The target is a HAD family hydrolase from Xanthomonas. Its site spans several helices, neighboring loop residues and a short strand, mixing hydrophobic side chains with charged ones.

Target sequence: MPDRVGIIGLMDYLAAQRMPRAVATSTQRPLALRKLEAADLLWRFDAVCTASDVVHPKPAPDIYLLAARTLAVDPAHCLVLEDSPTGVRAALAAGMTPIQIPDLLEPDATVRALGHRILPSLVDAQRLLEARLSG

Starting binder, a nanobody: QVQLVESGGGLVQPGGSLRLSCAASGSIFNSYRTGWYRQAPGEQRESVASMFDSGSTNYADSVKGRFTISRDNAKNTVALQMNSLKPEDTAVYYCHAQTIRGGRITNYWGQGTQVTVSS

Predicted structure:
């Protein structure tokens, strides 16, 4: 997810809206922090939750529930931006609202049947959020 | 509440040196990352140098070999020694500290100090 097109614009927008932001990654803590530092993204988040911080990995909801607890927010009010079906399933299991932004693989029919929103880019996700929050 | 205050900026000729200092009003010695960012007009803020709680350092490619970050725990300060300055180094330089506790990230920023490198 680091270095993805539109991430800086999205993070700046969310910061201007004063929305809490967290990373919930399947990567172990040392590598996750290194990736976020290399992309100069770590300081833009309010919380970082890694595979090292939970027992059950995605598609279990544990990492997303940890993120919500760390941010002190209700999971039912959380939006999750995910590239993978496994992450989408974890978000749904946590009671959160996923938006999938596919990276390399198009979602198949089974994934689309989960009923979540799928957008082609983080720029499109930002546009959606701008429309919903301004109106 | 931690406050960061920069000093040491100014006008210098190309090839010259400046030493920036950042004093913290509270303890930041358990900080995950301490460092310096800079921002020139019309550009995004960029990381210049950072030091982690482990003592390891990281530098932007454009400043490697010319800039050195250091920390004085007794004085609760972080410094950036800037040698062989170039006009391209002209920017506002910001002190930054970052803590991570139980996954919670907190950022502290200074007000910035202007560095101008001009003939």
């Amino acid at each position: 997810m680091p270095d993805r097109v539109g991430i800086i614009g999205l993070m700046d927008y969310l910061a201007a809206q004063r929305m809490p932001r967290a990373v919930a990654t399947s990567t172990q803590r040392p590598l996750a922090l290194r990736k976020l530092e290399a992309a100069d993204l770590l300081w833009r988040f309010d919380a970082v939750c890694t595979a090292s911080d939970v027992v059950h990995p995605k598609p279990a909801p544990d990492i997303y529930l940890l993120a919500a607890r760390t941010l002190a927010v209700d999971p039912a009010h959380c939006l999750v931006l995910e590239d993978s079906p496994t992450g989408v399933r974890a978000a749904l299991a946590a009671g959160m609202t996923p938006i999938q932004i596919p990276d390399l693989l198009e979602p198949d029919a089974t994934v689309r049947a989960l009923g979540h929103r799928i957008l082609p880019s983080l720029v499109d996700a930002q546009r959606l959020l701008e429309a919903r929050l301004s109106g | 509440q931690v406050q960061l205050v920069e000093s040491g900026g100014g006008l210098v000729q190309p090839g010259g040196s400046l030493r920036l200092s950042c004093a913290a009003s509270g303890s930041i010695f358990n900080s995950y990352r301490t460092g310096w960012y800079r921002q020139a007009p019309g550009e995004q803020r960029e990381s210049v140098a950072s030091m982690f709680d482990s003592g390891s350092t990281n530098y932007a490619d454009s400043v490697k070999g010319r800039f050195t970050i250091s920390r004085d725990n007794a004085k609760n300060t972080v410094a950036l020694q800037m040698n062989s300055l170039k006009p391209e180094d002209t920017a506002v330089y910001y002190c930054h500290a970052q803590t991570i506790r139980g996954g919670r990230i907190t950022n502290y920023w200074g007000q910035g100090t202007q560095v101008t490198v001009s003939s």

All structures and binding outcomes here are computed, and none has been measured. Numbering runs sequentially along each chain, without an antibody scheme. Each trial mutates the best design so far, called the reference, and mutations carry forward only when they improve on it.

Trial 1 makes R104K and N107I in the binder's CDR3. Arg104 only grazes the target, while Asn107 rests against target Trp43 and hydrogen-bonds to its backbone. If you make both mutations, predicted binding drops sharply. No reliable pose emerges. Isoleucine's side chain cannot supply that hydrogen bond, a plausible cause, though this trial cannot separate the two changes.

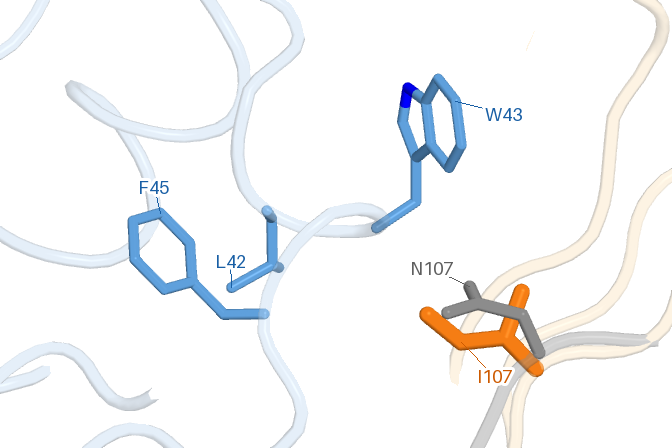
N107I is overlaid on the earlier pose, with the old side chain gray, the new one orange, and target Leu42, Trp43 and Phe45 blue. These views use one predicted model apiece and draw its polar contacts as dashes; the discussion ignores those that don't recur across predictions.

Trial 2, N107L, changes only the asparagine that bonds to target Trp43. Relative to the reference, it greatly weakens the modelled association. The binder again has no dependable placement, suggesting that hydrophobic bulk cannot stand in for an amide paired with the target's backbone.

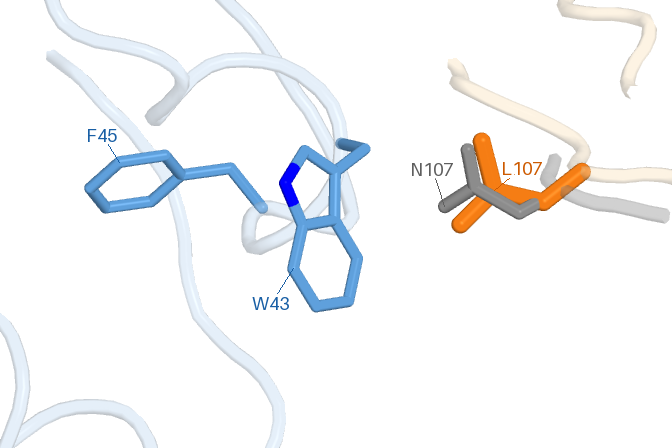
N107L is shown beside target Trp43 and Phe45.

Trial 3 is I105L. In CDR3, Ile105 lies against target Leu42, Phe45, Asp46, Ala47 and Val48, and shares a backbone hydrogen bond with Asp46. The variant ranks below the reference for predicted binding. Leucine keeps all those contacts, and binder Gln98 adds a hydrogen bond to the backbone of target Leu42, so the contacts do not explain the loss. Perhaps beta-branched isoleucine better supports an extended backbone.

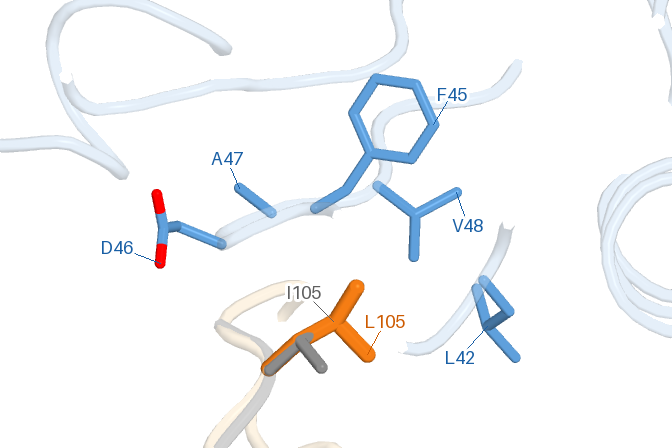
I105L is shown with target Leu42, Phe45, Asp46, Ala47 and Val48.

Trial 4 pairs S54T with Q98L. Ser54 in CDR2 has no lasting target contact, while Gln98 in CDR3 touches target Leu42 and Trp43. By the model's reckoning, this is a stronger binder, and it becomes the reference. Thr54 still has no regular partner, and Leu98 keeps glutamine's neighbors. Binder Tyr37 gains a hydrogen bond to target Trp43, and binder Ile100 meets target Val48. Leucine plausibly suits its nonpolar surroundings better, but neither mutation is tested alone.

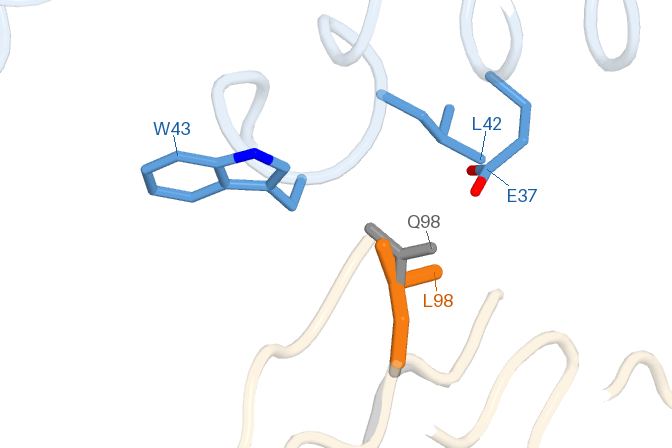
Q98L is shown with target Glu37, Leu42 and Trp43.

Trial 5, G102R, replaces a CDR3 glycine that brushes target Thr70. The variant is predicted to bind about as well as the reference. Arginine also just brushes that threonine, so its length and charge apparently find little to engage.

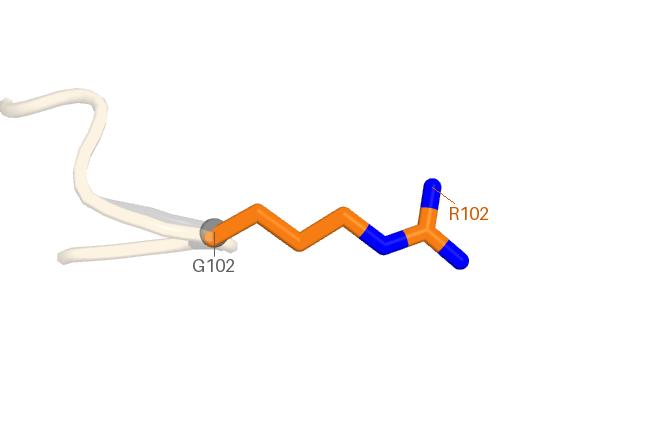
G102R is shown with no target residue near enough to draw.

Trial 6, Y32A, removes a CDR1 ring that sits against target Leu33 and Leu42. The model suggests that affinity stays about where it was. Ala32 has no persistent contact, and binder Ile105 leaves target Leu42. Meanwhile, binder Ser50 hydrogen-bonds to target Glu37 and binder Phe52 reaches target Leu33, which may offset the losses.

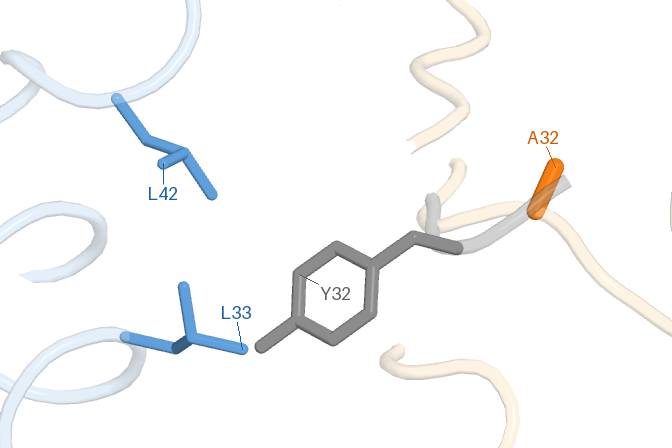
Y32A is shown beside target Leu33 and Leu42.

Trial 7, I105G, strips away the side chain nestled against target Leu42 and the stretch from Phe45 to Val48. Make this mutation and predicted binding falls steeply. The model cannot place the binder with confidence, probably because glycine both removes the packing and loosens a backbone that pairs with the target.

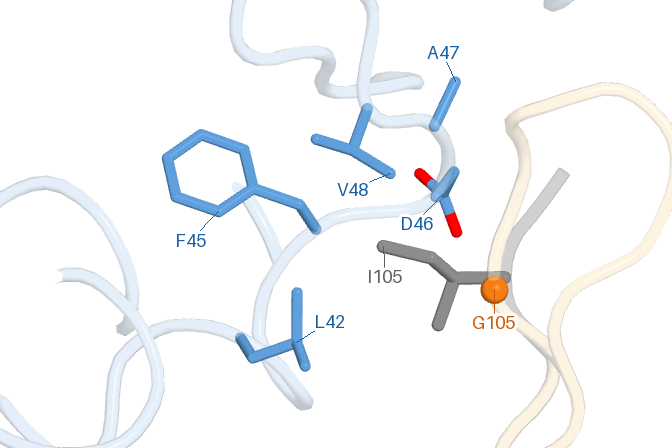
I105G is overlaid on the earlier pose, with target Leu42 and Phe45 through Val48.

Trial 8 combines R104W and I105H. Binder Arg104 skims target Asp46, Ala47, Thr70 and Leu71, next to the patch that Ile105 covers. Together, the mutations greatly weaken the computed association. Trp104 settles against target Asp46 and Leu71, while His105 keeps isoleucine's contacts and adds hydrogen bonds to the backbones of target Leu42 and Phe45. However, binder Gly103 loses its backbone bond to target Val48, and binder Ile100 leaves target Leu33 and Val48. The new contacts seem to cost the loop its fit, though neither mutation can be singled out.

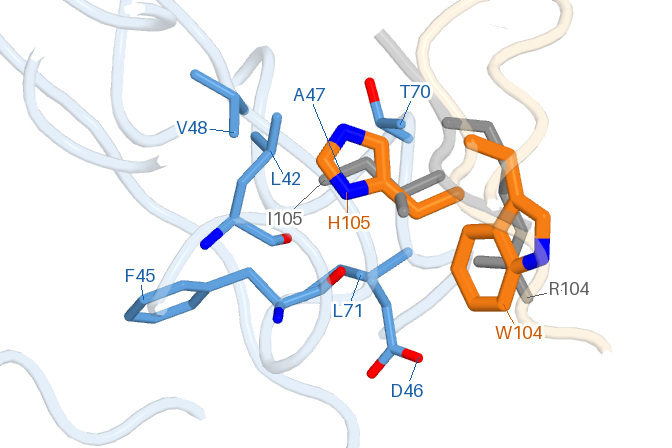
R104W and I105H are shown with target Leu42, Phe45 through Val48, Thr70 and Leu71.

Trial 9 makes H96Y and L98H in CDR3. His96 lightly touches target Trp43, and Leu98 leans on target Leu42 and Trp43. Against the reference, the variant ranks far lower for predicted binding. Its pose is uncertain. A polar histidine may suit that hydrophobic surface poorly, tyrosine may crowd it, or both.

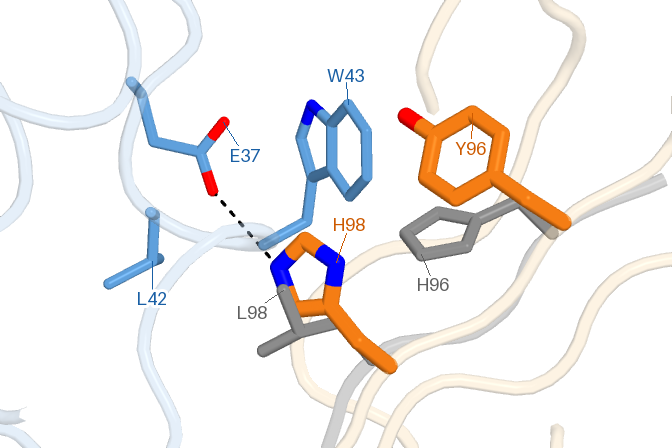
H96Y and L98H are shown with target Glu37, Leu42 and Trp43.

Trial 10, G103A, adds a methyl group to the CDR3 glycine whose backbone pairs with target Val48. By the model's reckoning, the variant is about as good a binder as the reference. The hydrogen bond survives, although binder Ile100 slips off that valine. A contact made through the backbone can apparently tolerate a small side chain.

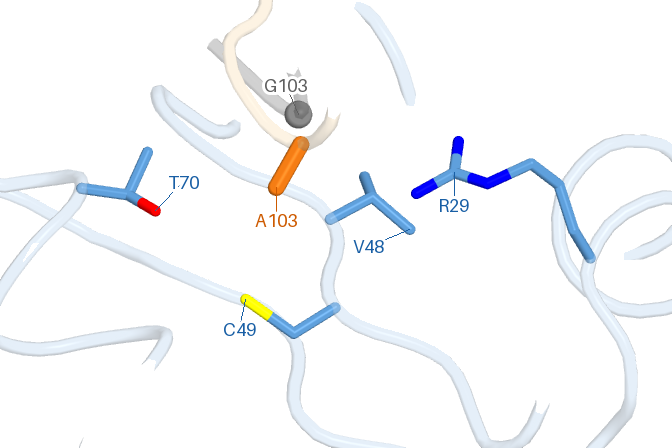
G103A is shown with target Arg29, Val48, Cys49 and Thr70.

Trial 11 makes N107I alone, replacing the asparagine bonded to the backbone of target Trp43. The variant is predicted to bind far worse. Ile107 still touches the tryptophan, but the hydrogen bond is gone. This mutation is therefore damaging without R104K, and the missing bond is the likely reason.

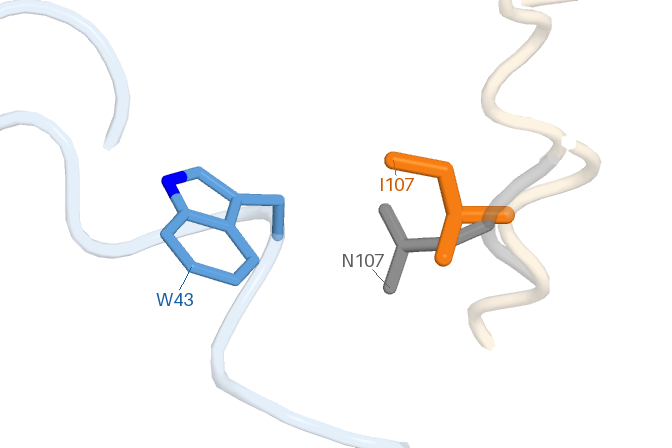
N107I is shown beside target Trp43.

Trial 12 is R33V in CDR1, where Arg33 lies against target Glu37 and forms a salt bridge with it. The model suggests higher affinity than before, and this variant becomes the reference. Val33 keeps the packing without the charge pair. A salt bridge may not repay the cost of desolvating its charges and fixing a long side chain in place, whereas compact valine has little freedom to lose.

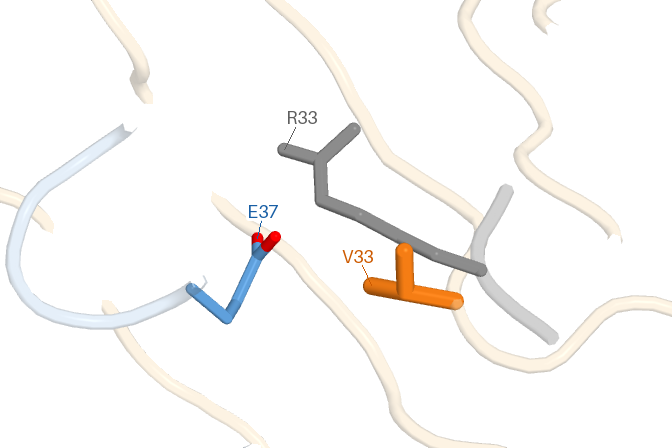
R33V is shown beside target Glu37.

Trial 13, L98E, changes the leucine resting on target Leu42 and Trp43. If you make this mutation, expected binding goes down a long way. No trustworthy pose is found. Burying a carboxylate against hydrophobic side chains is probably costly, and nearby target Glu37 may add repulsion.

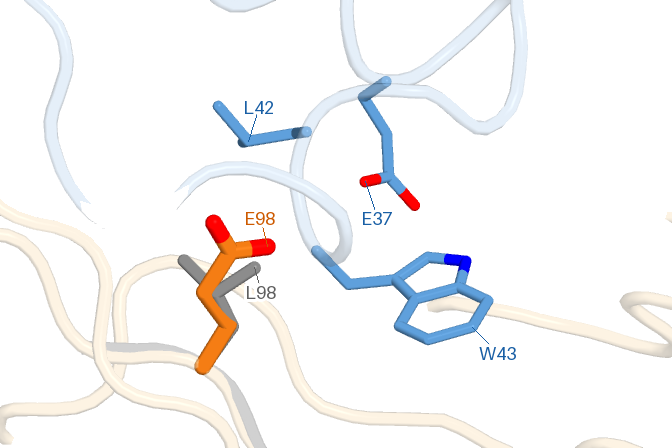
L98E is overlaid on the earlier pose, with target Glu37, Leu42 and Trp43.

Trial 14, H96N, replaces the CDR3 histidine that grazes target Trp43. It strengthens the modelled association and is carried into a new reference. Asn96 itself has no stable target contact, but the framework contacts change. Binder Gln44 now packs against target Asp12, and binder Arg45 meets target Trp43 while its backbone hydrogen-bonds to target Arg44. Binder Tyr37 loses its bond to target Asp40. The smaller residue may let the framework settle closer.

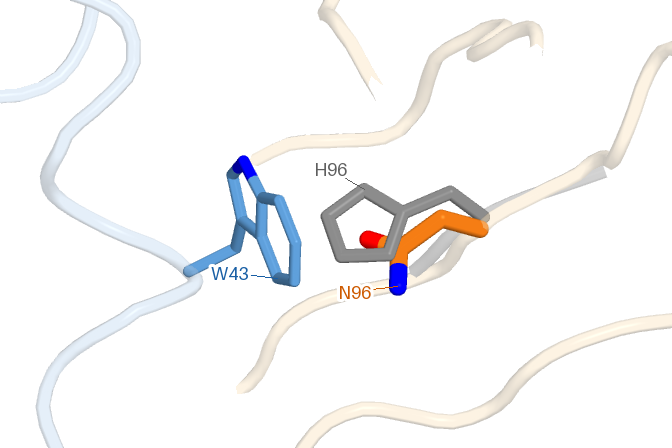
H96N is shown beside target Trp43.

Trial 15, I105D, puts an acid where isoleucine covers target Leu42 and Phae45 through Val48. The variant ranks far below the reference for predicted binding. The pose shifts: Asp105 forms a salt bridge with target Arg29, touches Leu33, and pairs its backbone with Val48 instead of Asp46. Binder Val33, Gln44 and Arg45 all lose interactions. The charge seems to find a partner at the expense of the wider interface.

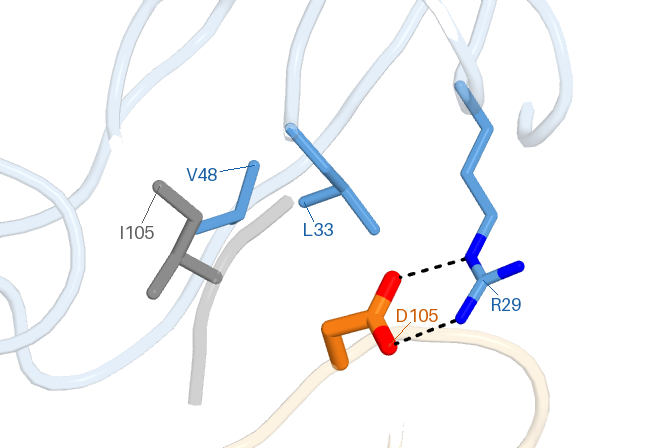
I105D is shown with target Arg29, Leu33 and Val48, with the old binder overlaid on the new pose.

Trial 16 is N58F in CDR2, where Asn58 makes only glancing contact with target Glu37 and Ala38. The model rates the variant about level with the reference. Phe58 rests on target Ala38, while binder Gln44 loses its packing against target Asp12, possibly an even trade.

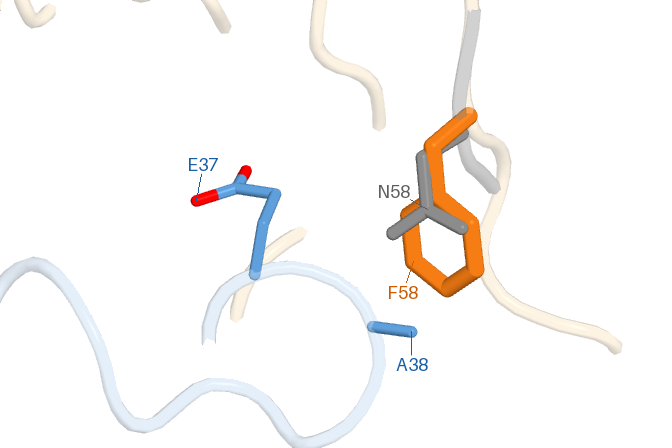
N58F is shown with target Glu37 and Ala38.

Trial 17, V33K, swaps the valine touching target Glu37 for lysine. The variant is predicted to bind much worse. Lys33 keeps the contact and forms a salt bridge, but binder Gln44 lets go of target Asp12, and the backbone of binder Ser47 loses its hydrogen bond to target Asp40. As with arginine, a long charged side chain seems to cost more here than its charge pair returns.

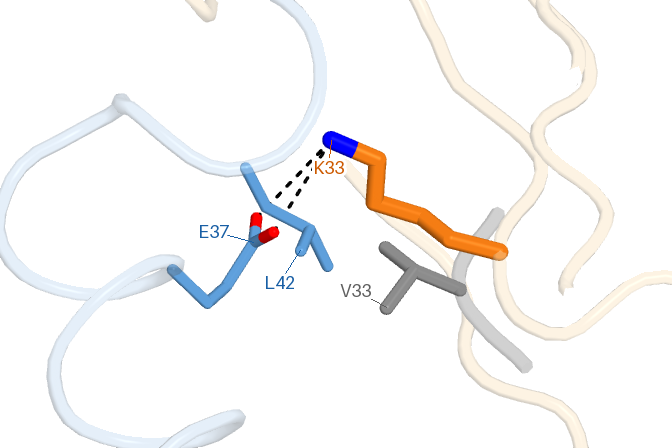
V33K is shown with target Glu37 and Leu42.

Trial 18 combines V33R and N107D, changing the valine against target Glu37 and the asparagine bonded to target Trp43. The model suggests far lower affinity than before. It offers no convincing pose. V33R reverses an earlier gain, and aspartate lacks the amide that lets asparagine donate a hydrogen bond. Both could contribute, but their shares are unknown.

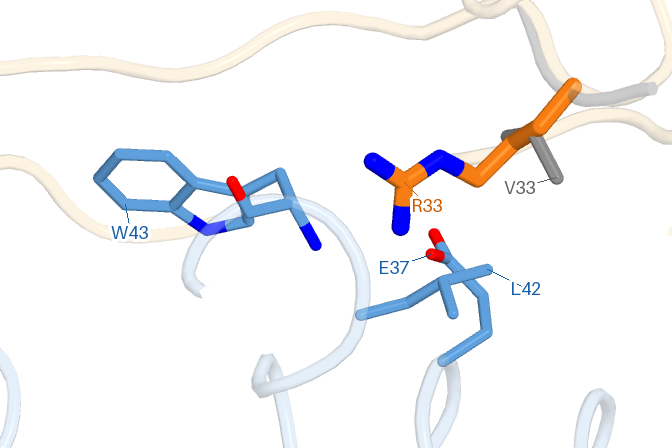
V33R is overlaid on the earlier pose, with target Glu37, Leu42 and Trp43.

The best design is the reference from trial 14, carrying R33V, S54T, H96N and Q98L. It is predicted to bind far better than the starting nanobody, and its interface is modelled with confidence.

Final sequence: QVQLVESGGGLVQPGGSLRLSCAASGSIFNSYVTGWYRQAPGEQRESVASMFDTGSTNYADSVKGRFTISRDNAKNTVALQMNSLKPEDTAVYYCNALTIRGGRITNYWGQGTQVTVSS

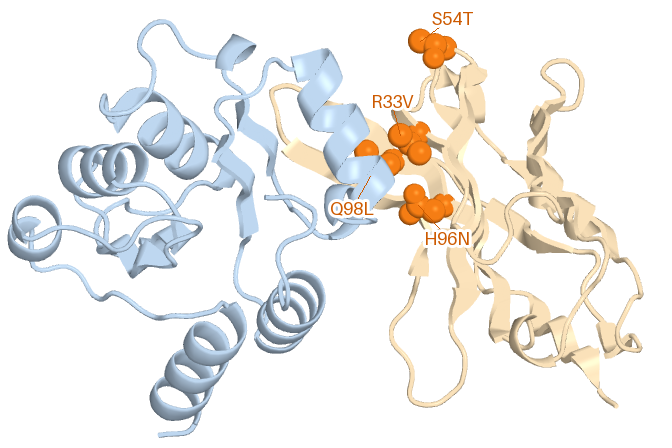
The final complex is shown with the target pale blue, the binder pale orange, and side chains that differ from the start as orange spheres.

The predictions favor a binder whose CDR3 combines hydrophobic packing with hydrogen bonds to the target's backbone. Binder Ile105 covers target Leu42 and Phe45 through Val48, and even leucine is a poorer substitute. Binder Asn107 supplies an amide for the backbone of target Trp43, while the backbones of binder positions 103 and 105 pair with target Val48 and Asp46. Leucine appears to suit position 98, against target Leu42 and Trp43, although its gain comes together with S54T.

Around that core, the predictions favor compact valine at binder position 33 and asparagine over histidine at 96, with framework Tyr37, Gln44, Arg45, Ser47 and Trp109 engaging the target. Binder positions 32, 58, 102 and 103 tolerate the substitutions tried, without benefit. The predictions argue against acids at 98 or 105, glycine at 105, aliphatic side chains at 107, and long positive side chains at 33, even with target Glu37 there to pair with them.